Designing a minibinder against bacterial acylphosphatase

A loop tyrosine, in a site rich in arginines, is the landmark of this surface of bacterial acylphosphatase. The binder is a helical protein of 76 residues.

Target sequence: MRDRAARRGLISGRVQGVYYRESTRQQAQRLGVTGWVRNLADGRVECHLEGSVEALTHMERWLWQGPTAAQVTGVVLEEVACEGLTDFQVRRKDA

Starting binder: SALIEDAEIVLEDMEDIAKTPEPEAIRLMRRHARRLIRRLRRSRSRRERRVGRYLRRRLRAFMREHGGPEDLDDDD

Structure prediction before any mutation:
Amino acid sequence: MRDRAARRGLISGRVQGVYYRESTRQQAQRLGVTGWVRNLADGRVECHLEGSVEALTHMERWLWQGPTAAQVTGVVLEEVACEGLTDFQVRRKDA
Amino acid sequence: SALIEDAEIVLEDMEDIAKTPEPEAIRLMRRHARRLIRRLRRSRSRRERRVGRYLRRRLRAFMREHGGPEDLDDDD
Repeated sequence: MRDRAARRGLISGRVQGVYYRESTRQQAQRLGVTGWVRNLADGRVECHLEGSVEALTHMERWLWQGPTAAQVTGVVLEEVACEGLTDFQVRRKDA
Repeated sequence: SALIEDAEIVLEDMEDIAKTPEPEAIRLMRRHARRLIRRLRRSRSRRERRVGRYLRRRLRAFMREHGGPEDLDDDD
């Protein structure tokens, strides 16, 4: 079992203007997941997640739910190399 | 400053929420913004205190425009 993995991907649906990014950071902090999240110009949310496989599994399940106002229609994540991030950041568009 | 970066994100969130305001998104943003304003205004940094005053002014304007009647009361 790997100690740390990284996943990066896209969240689709009504996921902007519903406080999705900050809610994602709060959930990531609870799970010990590091990384970042940002809004894309096309209305999707992009994220990078690093943590244990167990934490990432729980995080992906939460991404499908989001905060109450969100209407998530897709979560597509792929495994990527860790960036070595030590916190979870909310990033501005084009950051 | 991490606090100033968070303030910039909250301002961006206000713009995004304003496009299609949802009461729960407004409540979550307001709760976070009020905590951040308090931290900024308690800061030893003059710049952070100024950002806190600015963010508070922006939040008040946002709540007057997009908040419900229950959300308009503020202890300023």

That tyrosine, target Y19, initially touches D13 in the binder's first helix and L28, M29 and H32 in its second. All structures and binding effects here come from a computer model of the interface, not from measurement. Each design is made from, and compared with, the best so far, called the reference.

1. Q: Binder I9, in the first helix, rests against target V90, R91 and R92, while terminal D76 has no lasting target contact. What do I9→V and D76→Q do?

A: The design is predicted to bind better and becomes the reference. V9 touches only target V90, and Q76 stays free. A better fit for the smaller valine is plausible, though neither edit is tested alone.

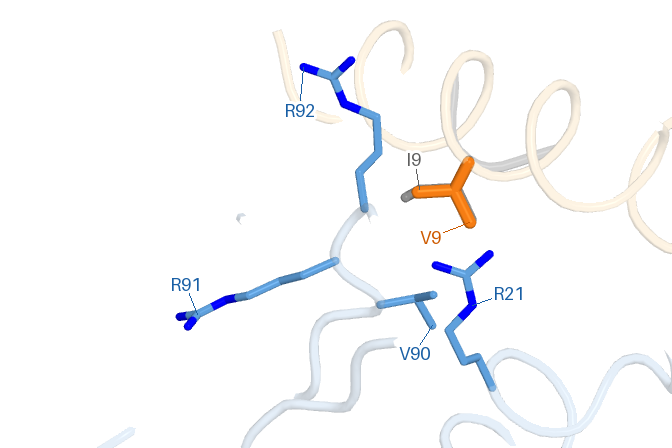
I9→V beside target R21, V90, R91 and R92, with the old side chain gray, the new one orange and target residues blue. Only one of the repeated predictions is pictured each time, with dashes for its possible hydrogen bonds; the discussion ignores those that don't recur across predictions.

2. Q: Binder V9 touches target V90, D13 meets target Y19 and R21, and the binder's loop residue E22 pairs with target R14 and touches A69. How do V9→F, D13→S and E22→L fare?

A: The predicted effect is strongly negative. F9 spreads across target Y19, R21, E22, V90 and R92, while S13 and L22 lose the salt bridges to R21 and R14. Neighboring contacts also rearrange, suggesting that the bulky ring displaces the helix.

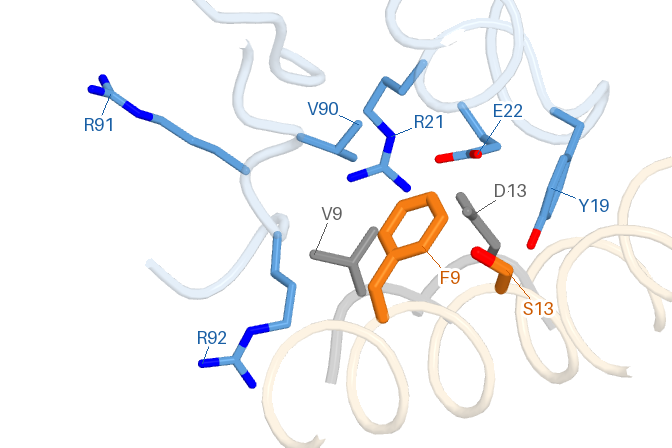
V9→F and D13→S with target Y19, R21, E22, V90, R91 and R92.

3. Q: Binder E70, in the fourth helix, makes no stable contact with the target. What follows from E70→D?

A: Predicted binding is essentially unchanged, and the reference stays. D70 is also out of contact, which probably explains why.

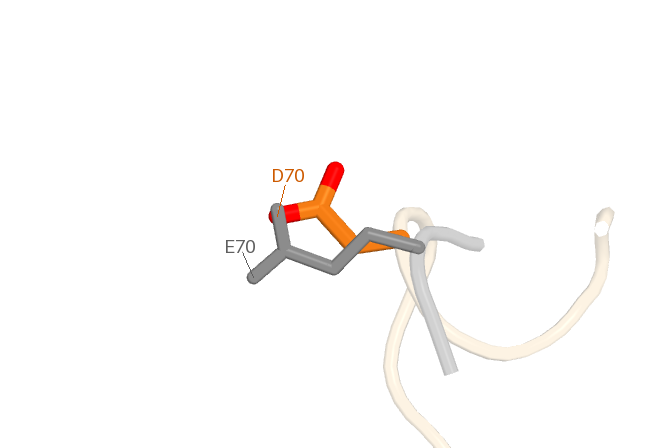
E70→D, with no target residue near enough to draw.

4. Q: Binder E8 forms a salt bridge with target R92, D16 bonds to target N39 and K93, and L28 leans on target Y19. What about E8→D, D16→E and L28→G?

A: Together they are predicted to diminish binding sharply. D8 loses its salt bridge, E16 loses N39, and G28 offers Y19 only a backbone hydrogen bond. Binder D13 and H32 also lose interactions with Y19, so a disrupted seat for the tyrosine may contribute.

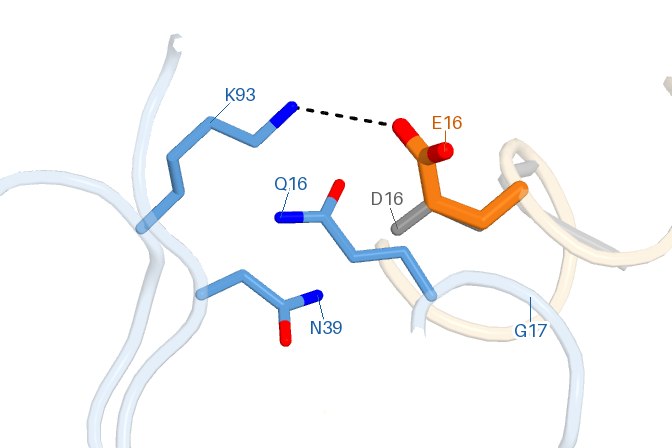
D16→E among target Q16, G17, N39 and K93.

5. Q: What happens with D16→A and E22→Q, which neutralize the binder's partners for target K93 and R14?

A: The predicted effect is neutral, and neither edit is kept. A16 grazes target G17, Q22 retains A69, and binder T20 lets go of R14. The lost bonds may be worth little, or new packing of binder I17 against target Y19 may compensate.

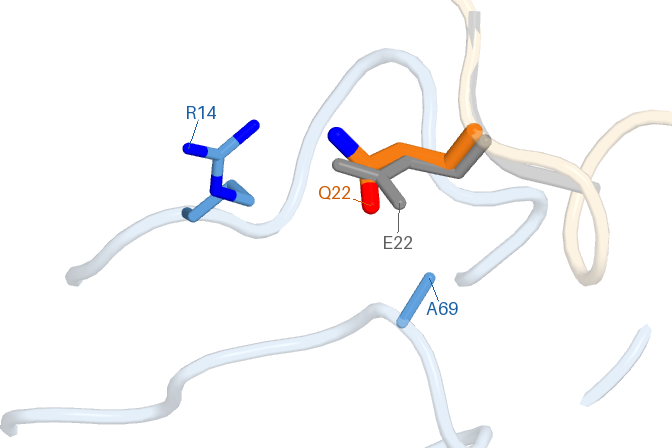
E22→Q near target R14 and A69.

6. Q: Binder V9 sits against target V90. What does V9→L do alone?

A: This design is predicted to bind far worse. The model finds no reliable placement for it, so contacts cannot explain the loss. Since valine and isoleucine both fit, the site may prefer side chains that branch close to the backbone.

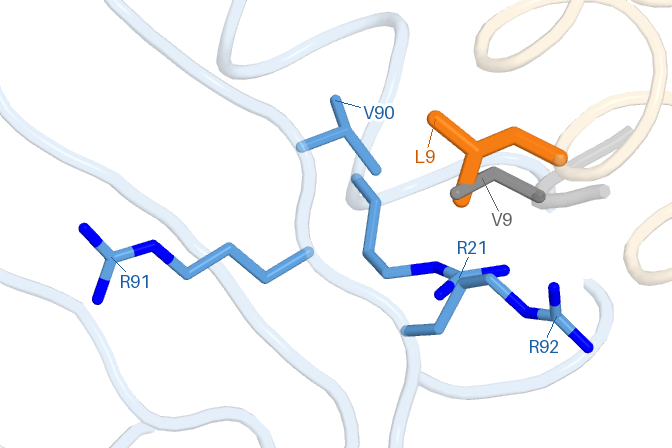
V9→L with target R21, V90, R91 and R92.

7. Q: In the binder's loop, T20 hydrogen-bonds through its backbone to target R14, and E22 pairs with the same arginine. What if T20→G and E22→P accompany V9→L?

A: Predicted binding falls steeply, and the binder's position is uncertain. Leucine alone does comparable damage, so little can be learned about the loop edits.

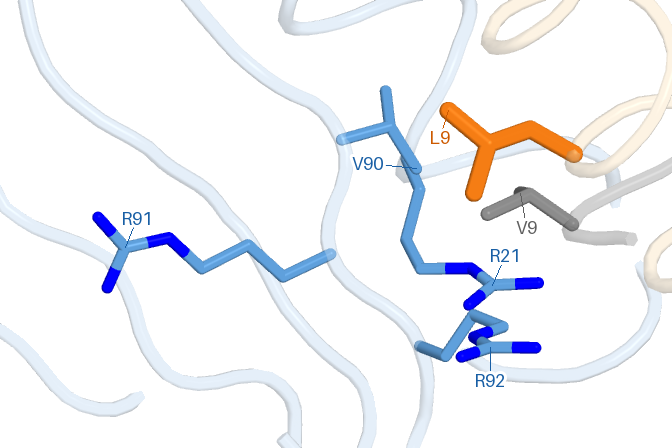
V9→L in this design, beside target R21, V90, R91 and R92.

8. Q: Binder V9 contacts target V90, and binder E22 contacts target R14 and A69. How does V9→Y fare with E22→P?

A: The pair is predicted to diminish binding greatly, leaving no trustworthy bound structure. Tyrosine may be too large for position 9, although its effect is not isolated.

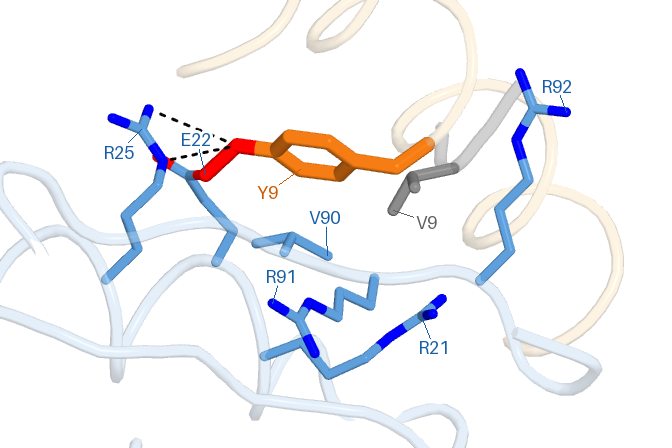
V9→Y facing target R21, E22, R25, V90, R91 and R92.

9. Q: Binder E12 pairs with target R21, lies along R92 and bonds to the K93 backbone, while V9 and L28 cover target V90 and Y19. What comes of V9→D, E12→H and L28→F?

A: The predicted effect is large and negative, with no dependable docking. A charge at a nonpolar contact, a missing salt bridge or crowding at Y19 could each be responsible.

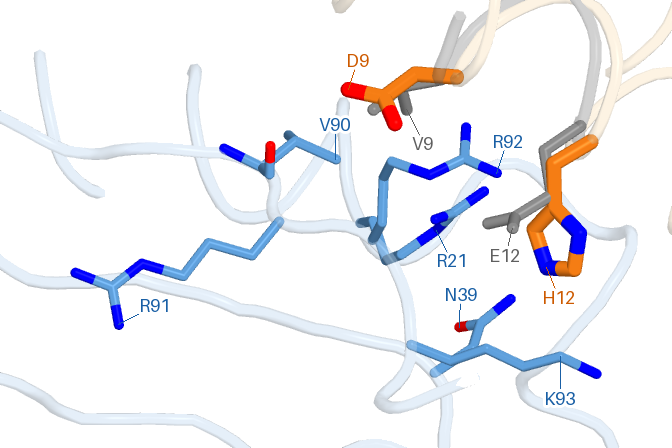
E12→H and V9→D with target R21, N39, V90, R91, R92 and K93.

10. Q: Binder E8 both lies against target R92 and pairs with its charge. What is the effect of E8→M?

A: Predicted binding holds level, so the reference stands. M8 still lies against R92, and binder E5 takes over the salt bridge. Position 8 apparently need not be acidic.

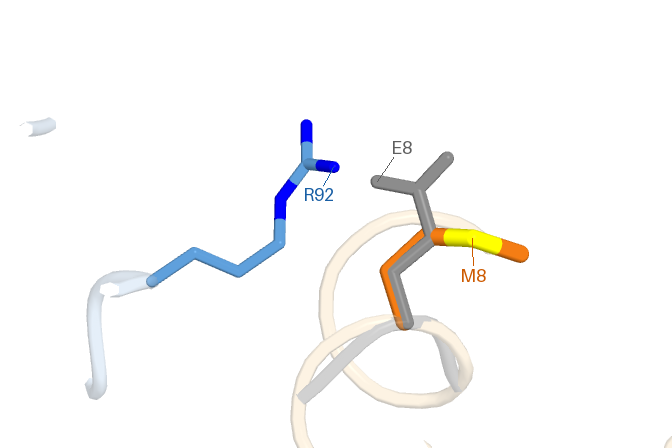
E8→M next to target R92.

11. Q: Binder E8 and E22 form salt bridges with target R92 and R14. What do E8→A and E22→D bring?

A: The design is predicted to bind worse. A8 still touches R92 and D22 touches target A69, but both bridges vanish, as does the packing of binder T20 and E24 against target R14 and T68. Shorter reach at either position may be the cause.

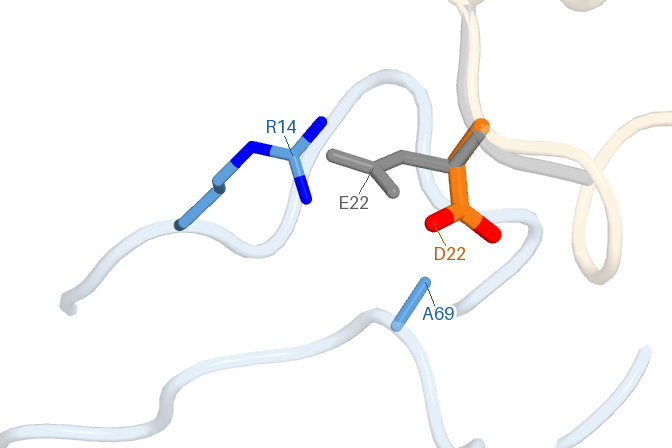
E22→D beside target R14 and A69.

12. Q: What if those same partners of target R92 and R14 both keep their charge, through E8→D and E22→D?

A: The predicted effect is again negative. D8 keeps its salt bridge, but D22 misses R14 and binder E24 leaves target T68. Charge alone seems insufficient, though the two edits cannot be separated.

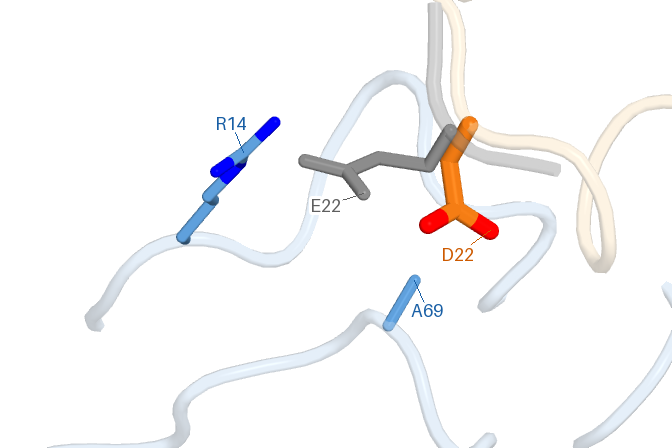
E22→D in this design, with target R14 and A69.

13. Q: Binder H32, in the second helix, hydrogen-bonds to target Y19 and nestles against it and target E22. How does H32→R fare?

A: It is predicted to bind much worse. R32 gains a salt bridge to target E22 but approaches the positive target R25, which loses its pairing with binder D6. The histidine's bond to Y19 also goes. Repulsion and poorer fit probably outweigh the new bridge.

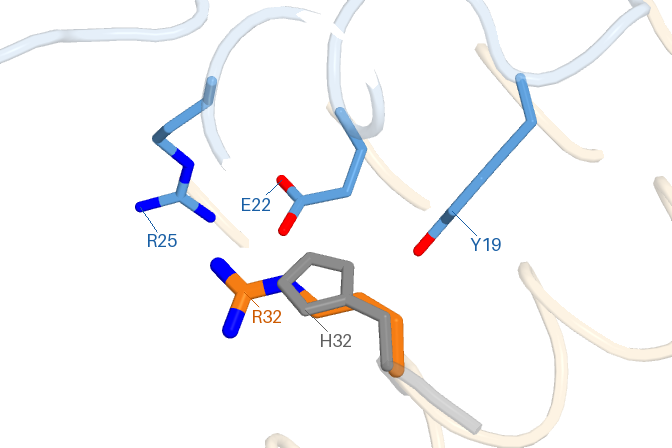
H32→R among target Y19, E22 and R25.

14. Q: Binder E8 pairs with target R92, T20 touches target R14, and R35 in the second helix has no persistent target partner. What do E8→Y, T20→D and R35→K do?

A: They are predicted to boost binding, and all enter the reference. Y8 rests on R92, which now pairs with binder E5. D20 keeps the backbone hydrogen bond to R14 and adds a salt bridge, while K35 stays free. Aromatic packing and the added charge pair are both plausible contributors.

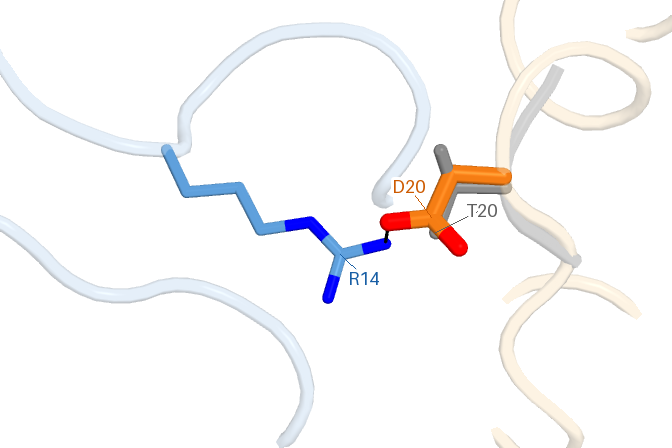
T20→D next to target R14.

15. Q: In the new reference, binder D16 hydrogen-bonds to target N39, and binder E22 meets target R14 and A69. What about D16→N with E22→D?

A: Binding is predicted to stay about the same, and the edits are dropped. N16 only brushes target G17, R21 and N39, and D22 keeps just A69. The lost bonds seem dispensable here, perhaps partly because binder D20 now pairs with R14.

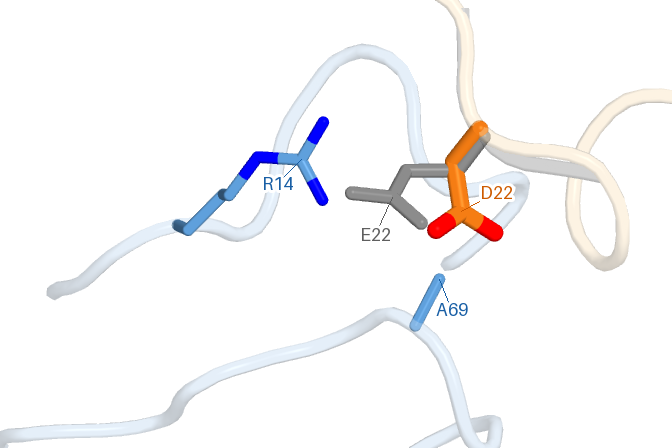
E22→D shown with target R14 and A69.

16. Q: Binder Y8 lies against target R92. What does Y8→D do?

A: The edit is predicted to diminish binding severely. D8 scarcely reaches R92, and binder E5 loses its bridge to it. A long or broad side chain appears to suit this spot better than a short acid.

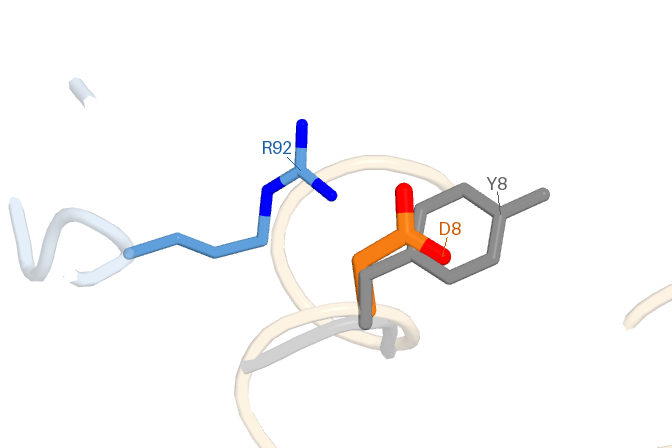
Y8→D beside target R92.

17. Q: Binder E22, in the loop before the second helix, pairs with target R14 and touches A69. What does E22→P do alone?

A: The predicted effect is positive, and the edit is kept. P22 gives up R14 but retains A69, and binder E24 regains target T68. Proline may stiffen the loop in a useful shape, which suggests that the earlier proline designs suffered from their other edits.

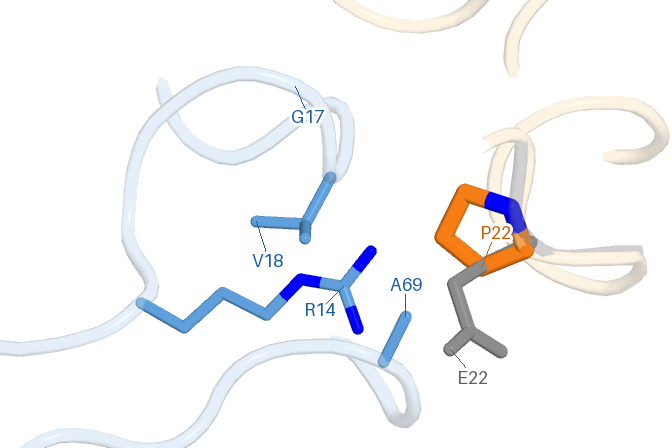
E22→P with target R14, G17, V18 and A69.

Design 17 is the best overall and is predicted to bind far better than the start, with a confidently modelled interface. It carries E8→Y, I9→V, T20→D, E22→P, R35→K and D76→Q.

Final binder: SALIEDAYVVLEDMEDIAKDPPPEAIRLMRRHARKLIRRLRRSRSRRERRVGRYLRRRLRAFMREHGGPEDLDDDQ

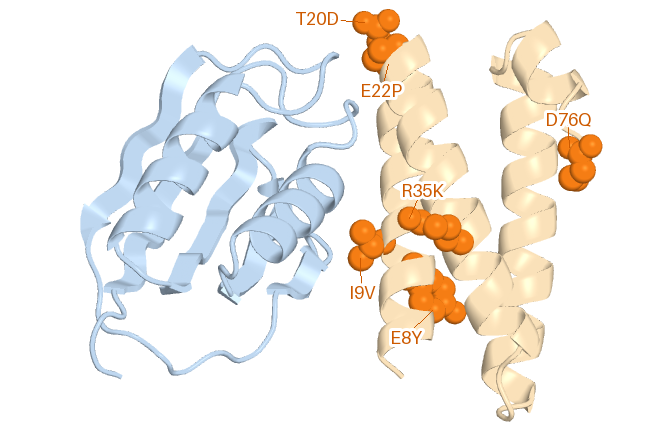
The final complex, with the target pale blue, the binder pale orange and side chains that differ from the start as orange spheres.

The predictions favor a binder that meets the target's positive residues with acids: E5 for R92, D6 for R25, E12 and D13 for R21, D16 for K93 and D20 for R14. Of these, D16 appears replaceable. They also favor enclosing target Y19 with nonpolar L28 and M29 and a hydrogen-bonding H32. Elsewhere on the binder, they prefer a long or aromatic side chain at position 8, compact valine at 9 and proline at 22.

The changes to avoid, by these predictions, are leucine at 9, aspartate at 8 and arginine at 32. Aromatic or acidic residues at 9, and glycine or phenylalanine at 28, are also suspect, though seen only alongside other edits.